A methionine in a loop between two helices marks this site on a DUF386 domain-containing protein from Planctomycetota. Around it lie histidines, a leucine and several charged side chains, faced by a helical minibinder of 76 residues.

The target sequence is: MIVDHIKNHAKYMHLPHRILRAIEYLASTDFTFVENGQYELDGKNLVSIVNRYKTKLPEQAVWESHRKYIDVQFMAGGSERVGHISLANAPAIKSPYSSEKDVIFYEPGTEYFEAPMGTFMIFYPDDIHAPSLALGTPPTPTEVVKVVVKVAV

The starting binder is: STMAVLHAILIFLSRVLTNQDVGLTDDEIAAQLDEYEAYAREVLADPDSTSDERWSAELVLRYIAEAREQLRRRAQ

In silico complex, binder last:
């Protein structure tokens, strides 16, 4: 897993080419007026997904991983809480791998971090993640603009 | 290969832009940027260059511009 502010994008030139394209796309795009939807940056090898949503309560948390794609997620607006655990320490599988949806679901992990606006996150196939969670005590749903770039393995 | 060379140039530029030691003086860095600019422009001028090579060469040129600005500010 990589987590950093998008302003630090020049630090990551050692990463594979499609990941560099994802990071540079996020660093150079103003998402303010980009509509929700899917945008193919390089066919199915590099797809941008723009979403706007309210963050979820802890009871709604979904812990997942992917096999065919690397996720490069970006907080274009708002902030969220994100769960993470390495596959090496995986919780019990809740739902087995679906090749149709490219997803495995897990029972919840216990470790979380905060992703403020301007944060990008790289989730490799070994990074089990639970994104889109509400911040605060008590958890308070807020609006988020999230971009997910799917990078084919 | 061309992609391997462009990638090595990007790694060098990353180190310069993040203030990592590259074992060069600022004058030597400036000279290296001139050589890398010429290389990236050759890639862009070559009709046989791939779209990935062109994208990487364009990024090299953008990061060279940023590195030159950084060097200029250090000279003040």
């Amino acid at each position: 897993m990589i987590v950093d502010h998008i302003k630090n994008h020049a630090k990551y030139m050692h990463l594979p080419h499609r990941i560099l394209r994802a990071i540079e796309y996020l660093a150079s795009t103003d998402f303010t007026f980009v509509e929700n939807g899917q945008y193919e940056l390089d066919g199915k090898n590099l797809v941008s997904i723009v979403n706007r949503y309210k963050t979820k309560l802890p009871e709604q948390a979904v812990w997942e991983s992917h096999r065919k794609y690397i996720d490069v997620q970006f907080m274009a607006g708002g902030s969220e809480r994100v769960g993470h655990i390495s596959l090496a320490n995986a919780p019990a599988i809740k739902s087995p791998y679906s090749s149709e949806k490219d997803v495995i679901f897990y029972e919840p992990g216990t470790e979380y971090f905060e992703a403020p606006m301007g944060t990008f996150m790289i989730f490799y196939p070994d990074d089990i993640h639970a994104p889109s969670l509400a911040l605060g005590t008590p958890p308070t749903p807020t609006e988020v603009v999230k971009v997910v770039v799917k990078v084919a393995v | 290969s061309t992609m391997a060379v462009l990638h090595a140039i990007l790694i060098f530029l990353s180190r310069v832009l993040t203030n990592q030691d590259v074992g060069l003086t600022d004058d030597e860095i400036a000279a290296q940027l001139d050589e890398y600019e010429a290389y990236a422009r050759e890639v862009l001028a070559d009709p046989d260059s791939t779209s990935d090579e062109r994208w990487s060469a364009e990024l090299v040129l953008r990061y060279i511009a940023e590195a030159r600005e950084q060097l200029r500010r250090r000279a003040q």

All structures and binding effects described here come from computation, and none has been measured in a laboratory. The binder's first helix runs along the target from Ala10 to His17, while its third helix lays Trp55 against the target's His17, Leu20, Arg21 and Glu24. Each mutant is made from, and compared with, the parent, meaning the best design so far. Mutations always refer to the binder.

The first mutant, p.Val60Ala, trims a third-helix valine that has no steady contact with the target. It is predicted to be neutral, and the parent stays. Alanine makes no contact either, so the extra methyl groups seem dispensable.

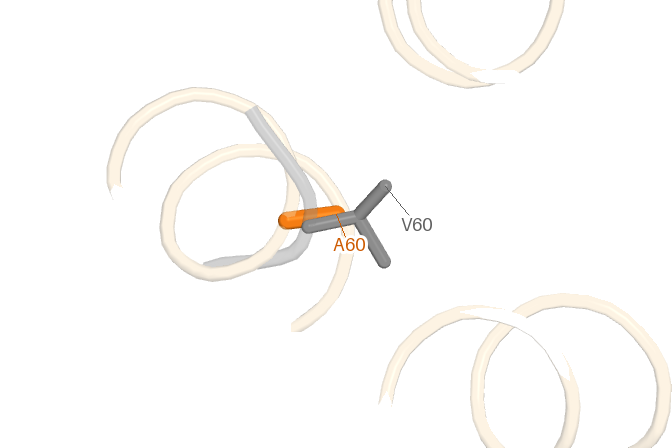
The site of p.Val60Ala, with no target residue near enough to draw; close-ups show old side chains in gray, new ones in orange and target residues in blue. Throughout, dashed lines are the polar contacts of just the one model drawn; the text follows the consensus of the predictions, so the two can differ.

In p.Asp52Met/p.Tyr63Glu, two third-helix residues change. Asp52 packs and hydrogen-bonds with the target's His17, while Tyr63 hydrogen-bonds to the target's His9 and Glu24 and rests against them, Ala10 and Met13. The pair is expected to reduce affinity sharply. No reliable bound arrangement emerges. Methionine cannot replace aspartate's polar bonding, and glutamate could repel Glu24, but their effects cannot be separated.

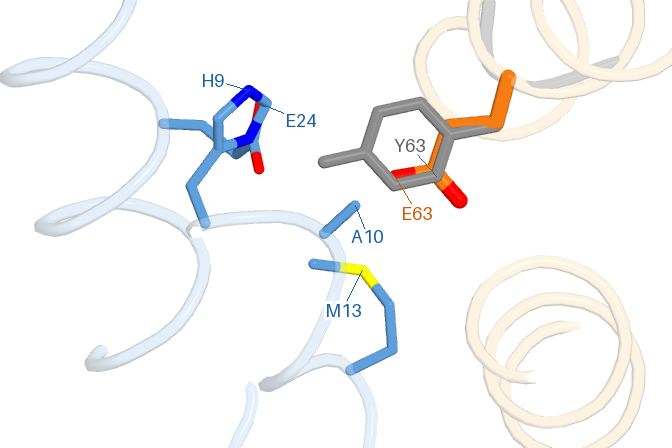
The p.Tyr63Glu mutation, overlaid on the parent's pose, with target His9, Ala10, Met13 and Glu24.

The mutant p.Tyr63Arg replaces that same tyrosine alone. It ranks far worse. Yet arginine still bonds to the target's His9, touches Met13 and forms a salt bridge with Glu24, and the binder's His7 and Leu59 gain contacts. A complementary charge apparently cannot replace a flat, rigid ring that combines packing with hydrogen bonding.

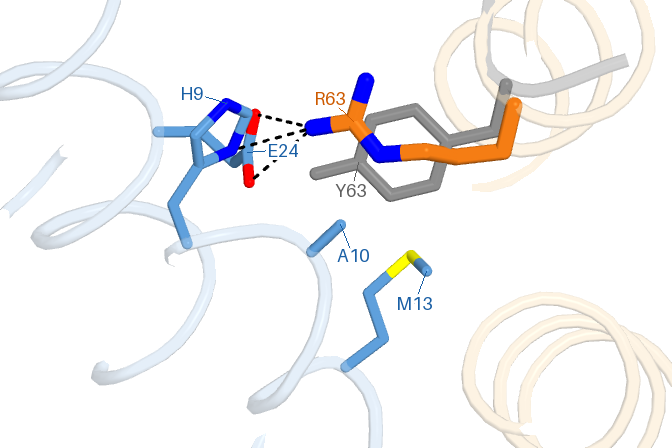
The p.Tyr63Arg mutation beside target His9, Ala10, Met13 and Glu24.

Next comes p.Ile11Leu/p.Ser14Asn/p.Leu59Thr. Ile11 leans on the target's His14, and Leu59 on its Glu24; Ser14 hydrogen-bonds to the backbone of the target's Ala10 and touches Met13. By the model, this mutant is much less likely to bind. Its placement on the target is uncertain. Asparagine may be too large for a position so near the target's backbone, though either other mutation could be responsible.

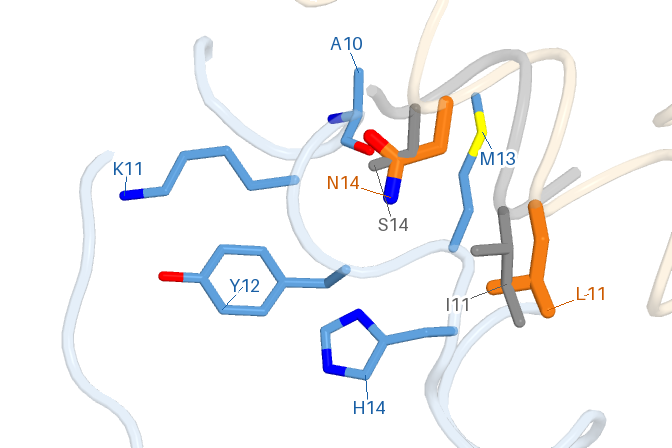
The p.Ser14Asn and p.Ile11Leu mutations along target residues Ala10 to His14.

With p.Leu10Phe/p.Arg68Gln, a leucine lying against the target's Met13 changes along with an arginine that has no steady target contact. The combination is expected to enhance affinity and becomes the parent. Phe10 reaches both Met13 and Leu20 of the target, while Gln68 stays out of contact. The binder's His7 trades its backbone hydrogen bond for packing against the target's His14, Thr18 gains the target's Ala10 as Tyr63 loses it, and Leu59 reaches the target's Leu20. Fuller coverage of the hydrophobic patch is a plausible explanation, although neither mutation is tested alone.

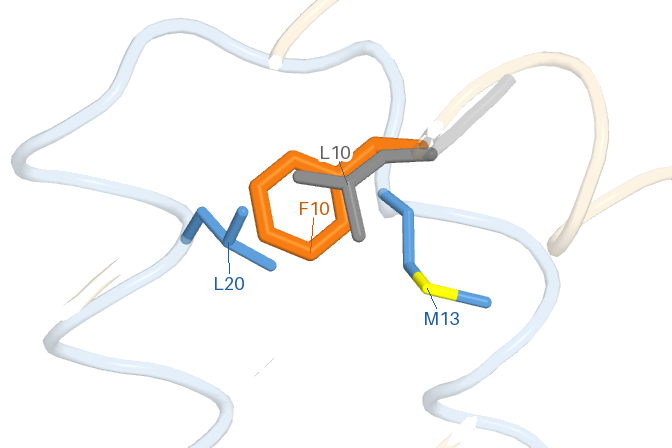
The p.Leu10Phe mutation with target Met13 and Leu20.

The mutation p.Leu6Phe enlarges a first-helix residue with no lasting target contact. It is superior by the score and is carried forward. Phenylalanine does not engage the target either, so contacts leave the gain unexplained; better packing within the binder is one possibility.

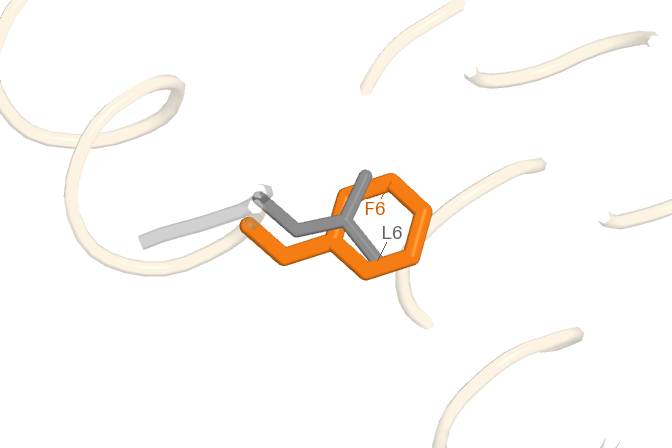
The site of p.Leu6Phe, with no target residue close enough to show.

In p.Arg15Lys/p.Tyr39Phe/p.Glu58Asn, each helix changes at a position that makes no steady contact with the target. The mutant ranks about level with the parent and is not kept. The new side chains also stay clear of the target, which probably accounts for the tolerance.

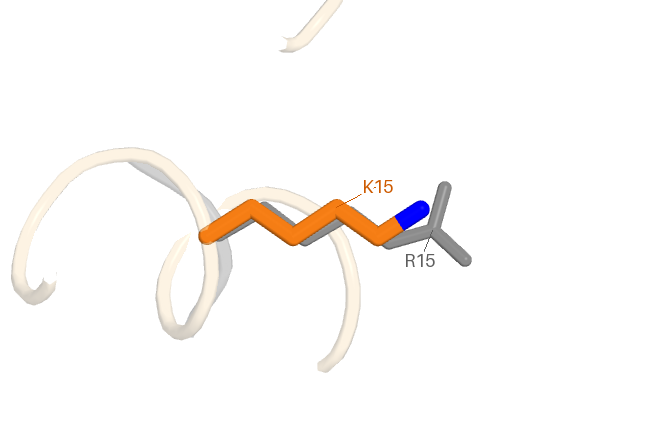
The site of p.Arg15Lys, with no target residue in drawing range.

On its own, p.Tyr39Phe removes a hydroxyl from that noncontacting second-helix position. The prediction is again neutral, leaving the parent in place. Phenylalanine gains no target contact, and the hydroxyl appears to matter little.

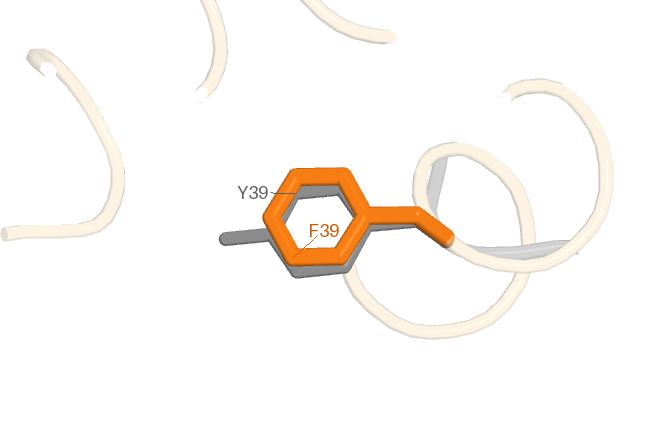
The site of p.Tyr39Phe, with no target residue nearby to draw.

The mutant p.Thr25Asn/p.Val60Ala/p.Arg62Lys alters a loop threonine and the third-helix valine, neither in steady contact with the target, plus an arginine that in this parent forms a salt bridge with the target's Glu24. It is predicted to be beneficial, and all three mutations pass into the new parent. Lys62 keeps the salt bridge, while Asn25 and Ala60 make no contacts, so the interface offers no clear explanation. Since p.Val60Ala was neutral earlier, the other two are likelier contributors, but neither is isolated.

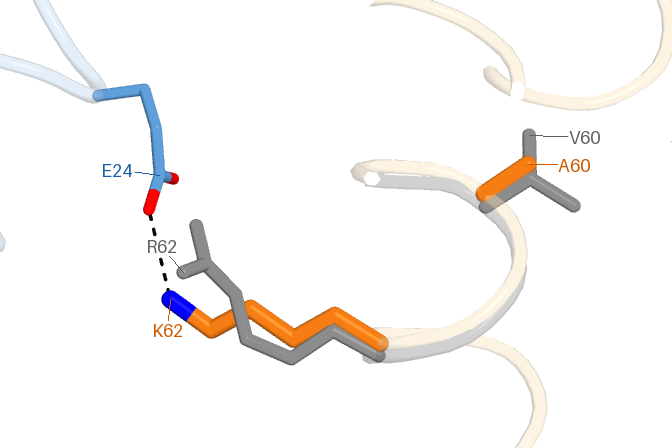
The p.Arg62Lys and p.Val60Ala mutations, with target Glu24.

In p.Met3His/p.His7Met/p.Leu17Val, all the mutations fall in the first helix. Met3 packs against the target's His17 and His7 against its His14, while Leu17 only grazes its Ala10 and Met13. This mutant ranks worse. Met7 preserves the His14 contact, but His3 makes no steady contact and Val17 merely brushes Ala10. Losing the methionine's nonpolar cover over the target's His17 may be the cost, though the mutations share the result.

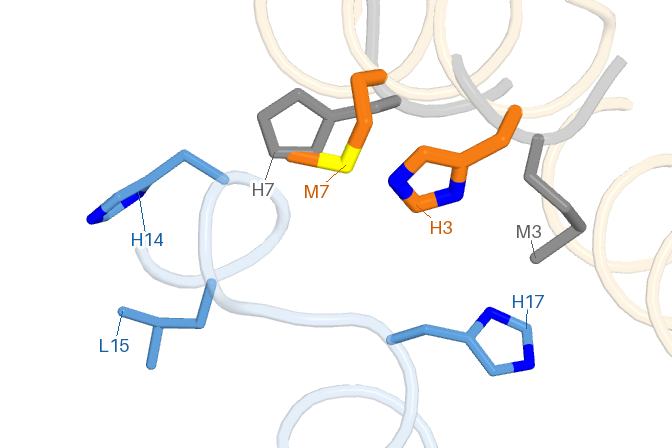
The p.His7Met and p.Met3His mutations near target His14, Leu15 and His17.

The mutant p.Phe10Ala/p.Leu17Val/p.Leu59Trp redistributes bulk. In the parent, Phe10 covers the target's Met13 and Leu20, Leu17 skims its Ala10 and Met13, and Leu59 touches its Leu20 and Glu24. Predicted affinity is essentially unchanged, so the parent stands. The binder's Ala10 retains only the Met13 contact, but Trp59 spans the target's Met13, Leu20 and Glu24. Val17 remains marginal, and Tyr63 loses its hydrogen bond to the target's His9. The tryptophan may fill the space phenylalanine vacates, suggesting that either helix can cover this patch.

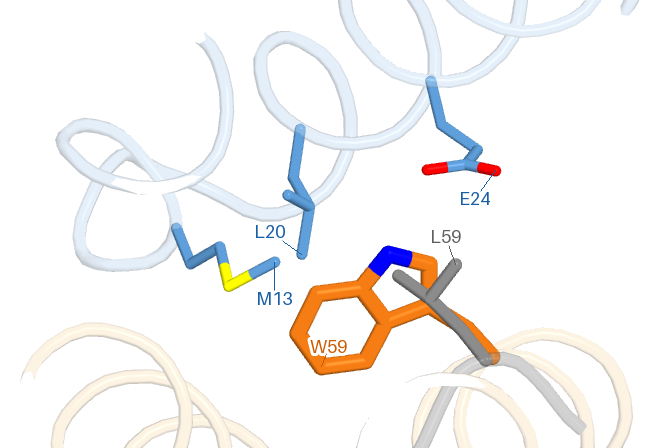
The p.Leu59Trp mutation with target Met13, Leu20 and Glu24.

With p.Ser14Asp/p.Asp52Arg, charges change at both helices of the interface. Ser14 bonds to the backbone of the target's Ala10 and touches Met13. Asp52 bonds and packs with the target's His17 and now pairs with its Arg21, though it also lies near the like-charged Asp42. The mutant is predicted to be strongly deleterious. The model finds no trustworthy pose. Aspartate ordinarily cannot donate a hydrogen bond to a backbone carbonyl, and arginine could repel Arg21; either might outweigh any attraction to Asp42.

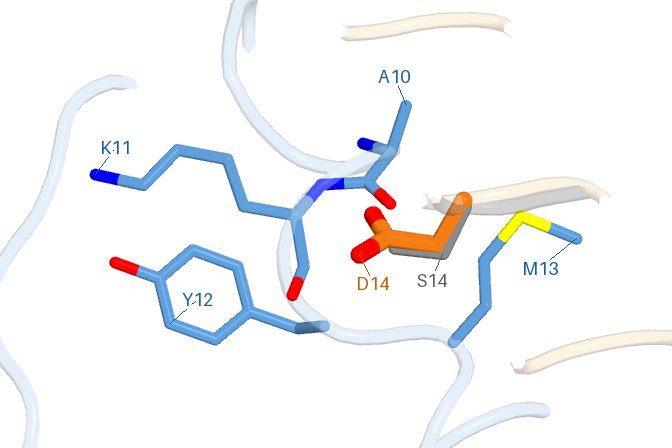
The p.Ser14Asp mutation, superimposed on the parent's pose, with target Ala10, Lys11, Tyr12 and Met13.

The single mutation p.Leu17Glu puts a charge where leucine lightly touches the target's Ala10 and Met13. It is inferior by the score. Glutamate makes the same faint contacts, so the penalty may come from holding a carboxylate beside nonpolar groups, or from effects within the binder.

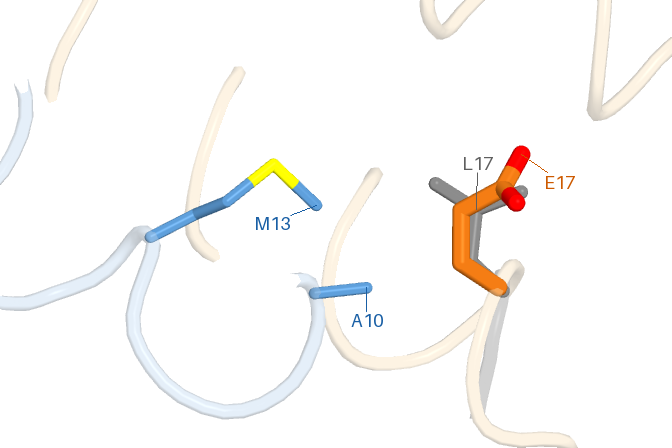
The p.Leu17Glu mutation next to target Ala10 and Met13.

In p.Phe10Trp, the ring over the target's Met13 and Leu20 grows larger. A large reduction in affinity is expected. Tryptophan touches the same residues, and the binder's Leu13 even gains packing against Met13, so lost contacts are not the explanation. The indole may simply fit poorly in the available space.

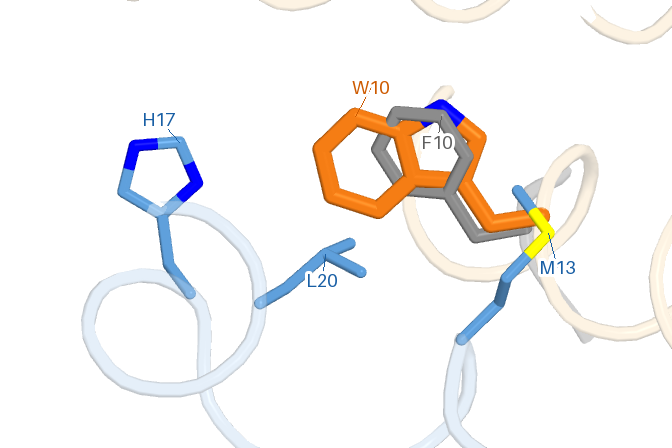
The p.Phe10Trp mutation among target Met13, His17 and Leu20.

The mutant p.Phe10His/p.Ser14Leu changes that same phenylalanine together with the serine bonded to the backbone of the target's Ala10. By the model, binding becomes far less likely. No dependable pose is obtained. Histidine brings polarity to a hydrophobic patch, while leucine adds bulk and removes the hydroxyl, so both are plausible causes.

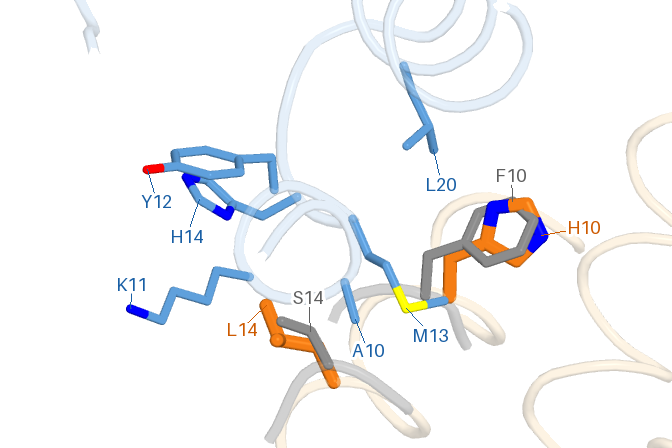
The p.Ser14Leu and p.Phe10His mutations with target residues Ala10 to His14 and Leu20.

In p.Leu13Ile/p.Ser14Ala/p.Ser56Asp, the backbone-bonding serine changes along with Leu13, which grazes the target's Met13, and Ser56, which grazes its His17. The mutant ranks far below the parent. Ile13 packs against Met13 and Asp56 hydrogen-bonds to His17, but the binder's Asp52 loses its own bond to that histidine. Ala14 only brushes the target's Ala10, and Thr18 loses contact with it. The new interactions seem not to repay the displaced ones, although no single mutation can be blamed.

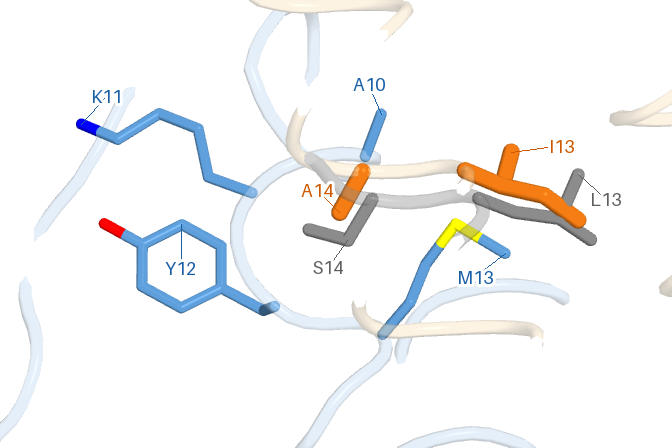
The p.Ser14Ala and p.Leu13Ile mutations beside target Ala10, Lys11, Tyr12 and Met13.

The best design overall is therefore p.Leu6Phe/p.Leu10Phe/p.Thr25Asn/p.Val60Ala/p.Arg62Lys/p.Arg68Gln. It ranks far better than the starting binder, and its interface is predicted with confidence.

Its sequence is: STMAVFHAIFIFLSRVLTNQDVGLNDDEIAAQLDEYEAYAREVLADPDSTSDERWSAELALKYIAEAQEQLRRRAQ

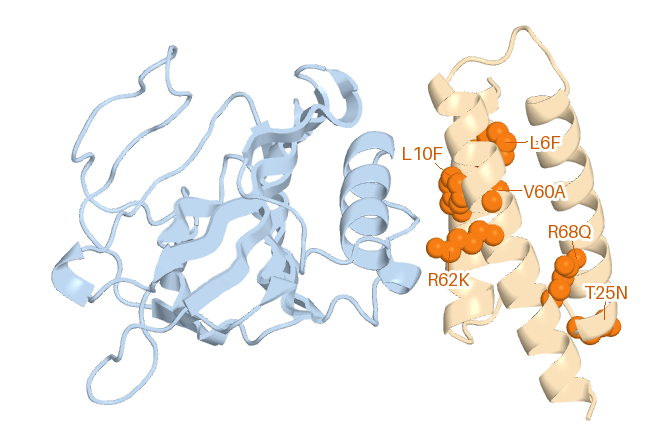
The final complex, with the target in pale blue, the binder in pale orange and side chains that differ from the start as orange spheres.

The predictions favor well-fitted hydrophobic cover over the target's Met13 and Leu20. Phenylalanine at binder position 10, with Leu59 and Trp55 alongside, provides it, and a small residue at 10 appears workable when position 59 is tryptophan. At binder position 63 they favor tyrosine, whose ring packs while its hydroxyl bonds to the target's His9 and Glu24. They also favor keeping the small hydrogen-bond donor Ser14 against the target's backbone, and the acidic Asp52 beside the target's His17 and Arg21, although those two were only ever changed alongside other residues.

Around this core, the favored binder retains Met3 against the target's His17, His7 and Ile11 against its His14, Thr18 against its Ala10 and Lys11, and a positive charge at position 62 near its Glu24. Phe6 helps without any steady target contact. The predictions argue against tryptophan at binder position 10, glutamate at 17 and arginine at 63, even where the contacts seem to be preserved.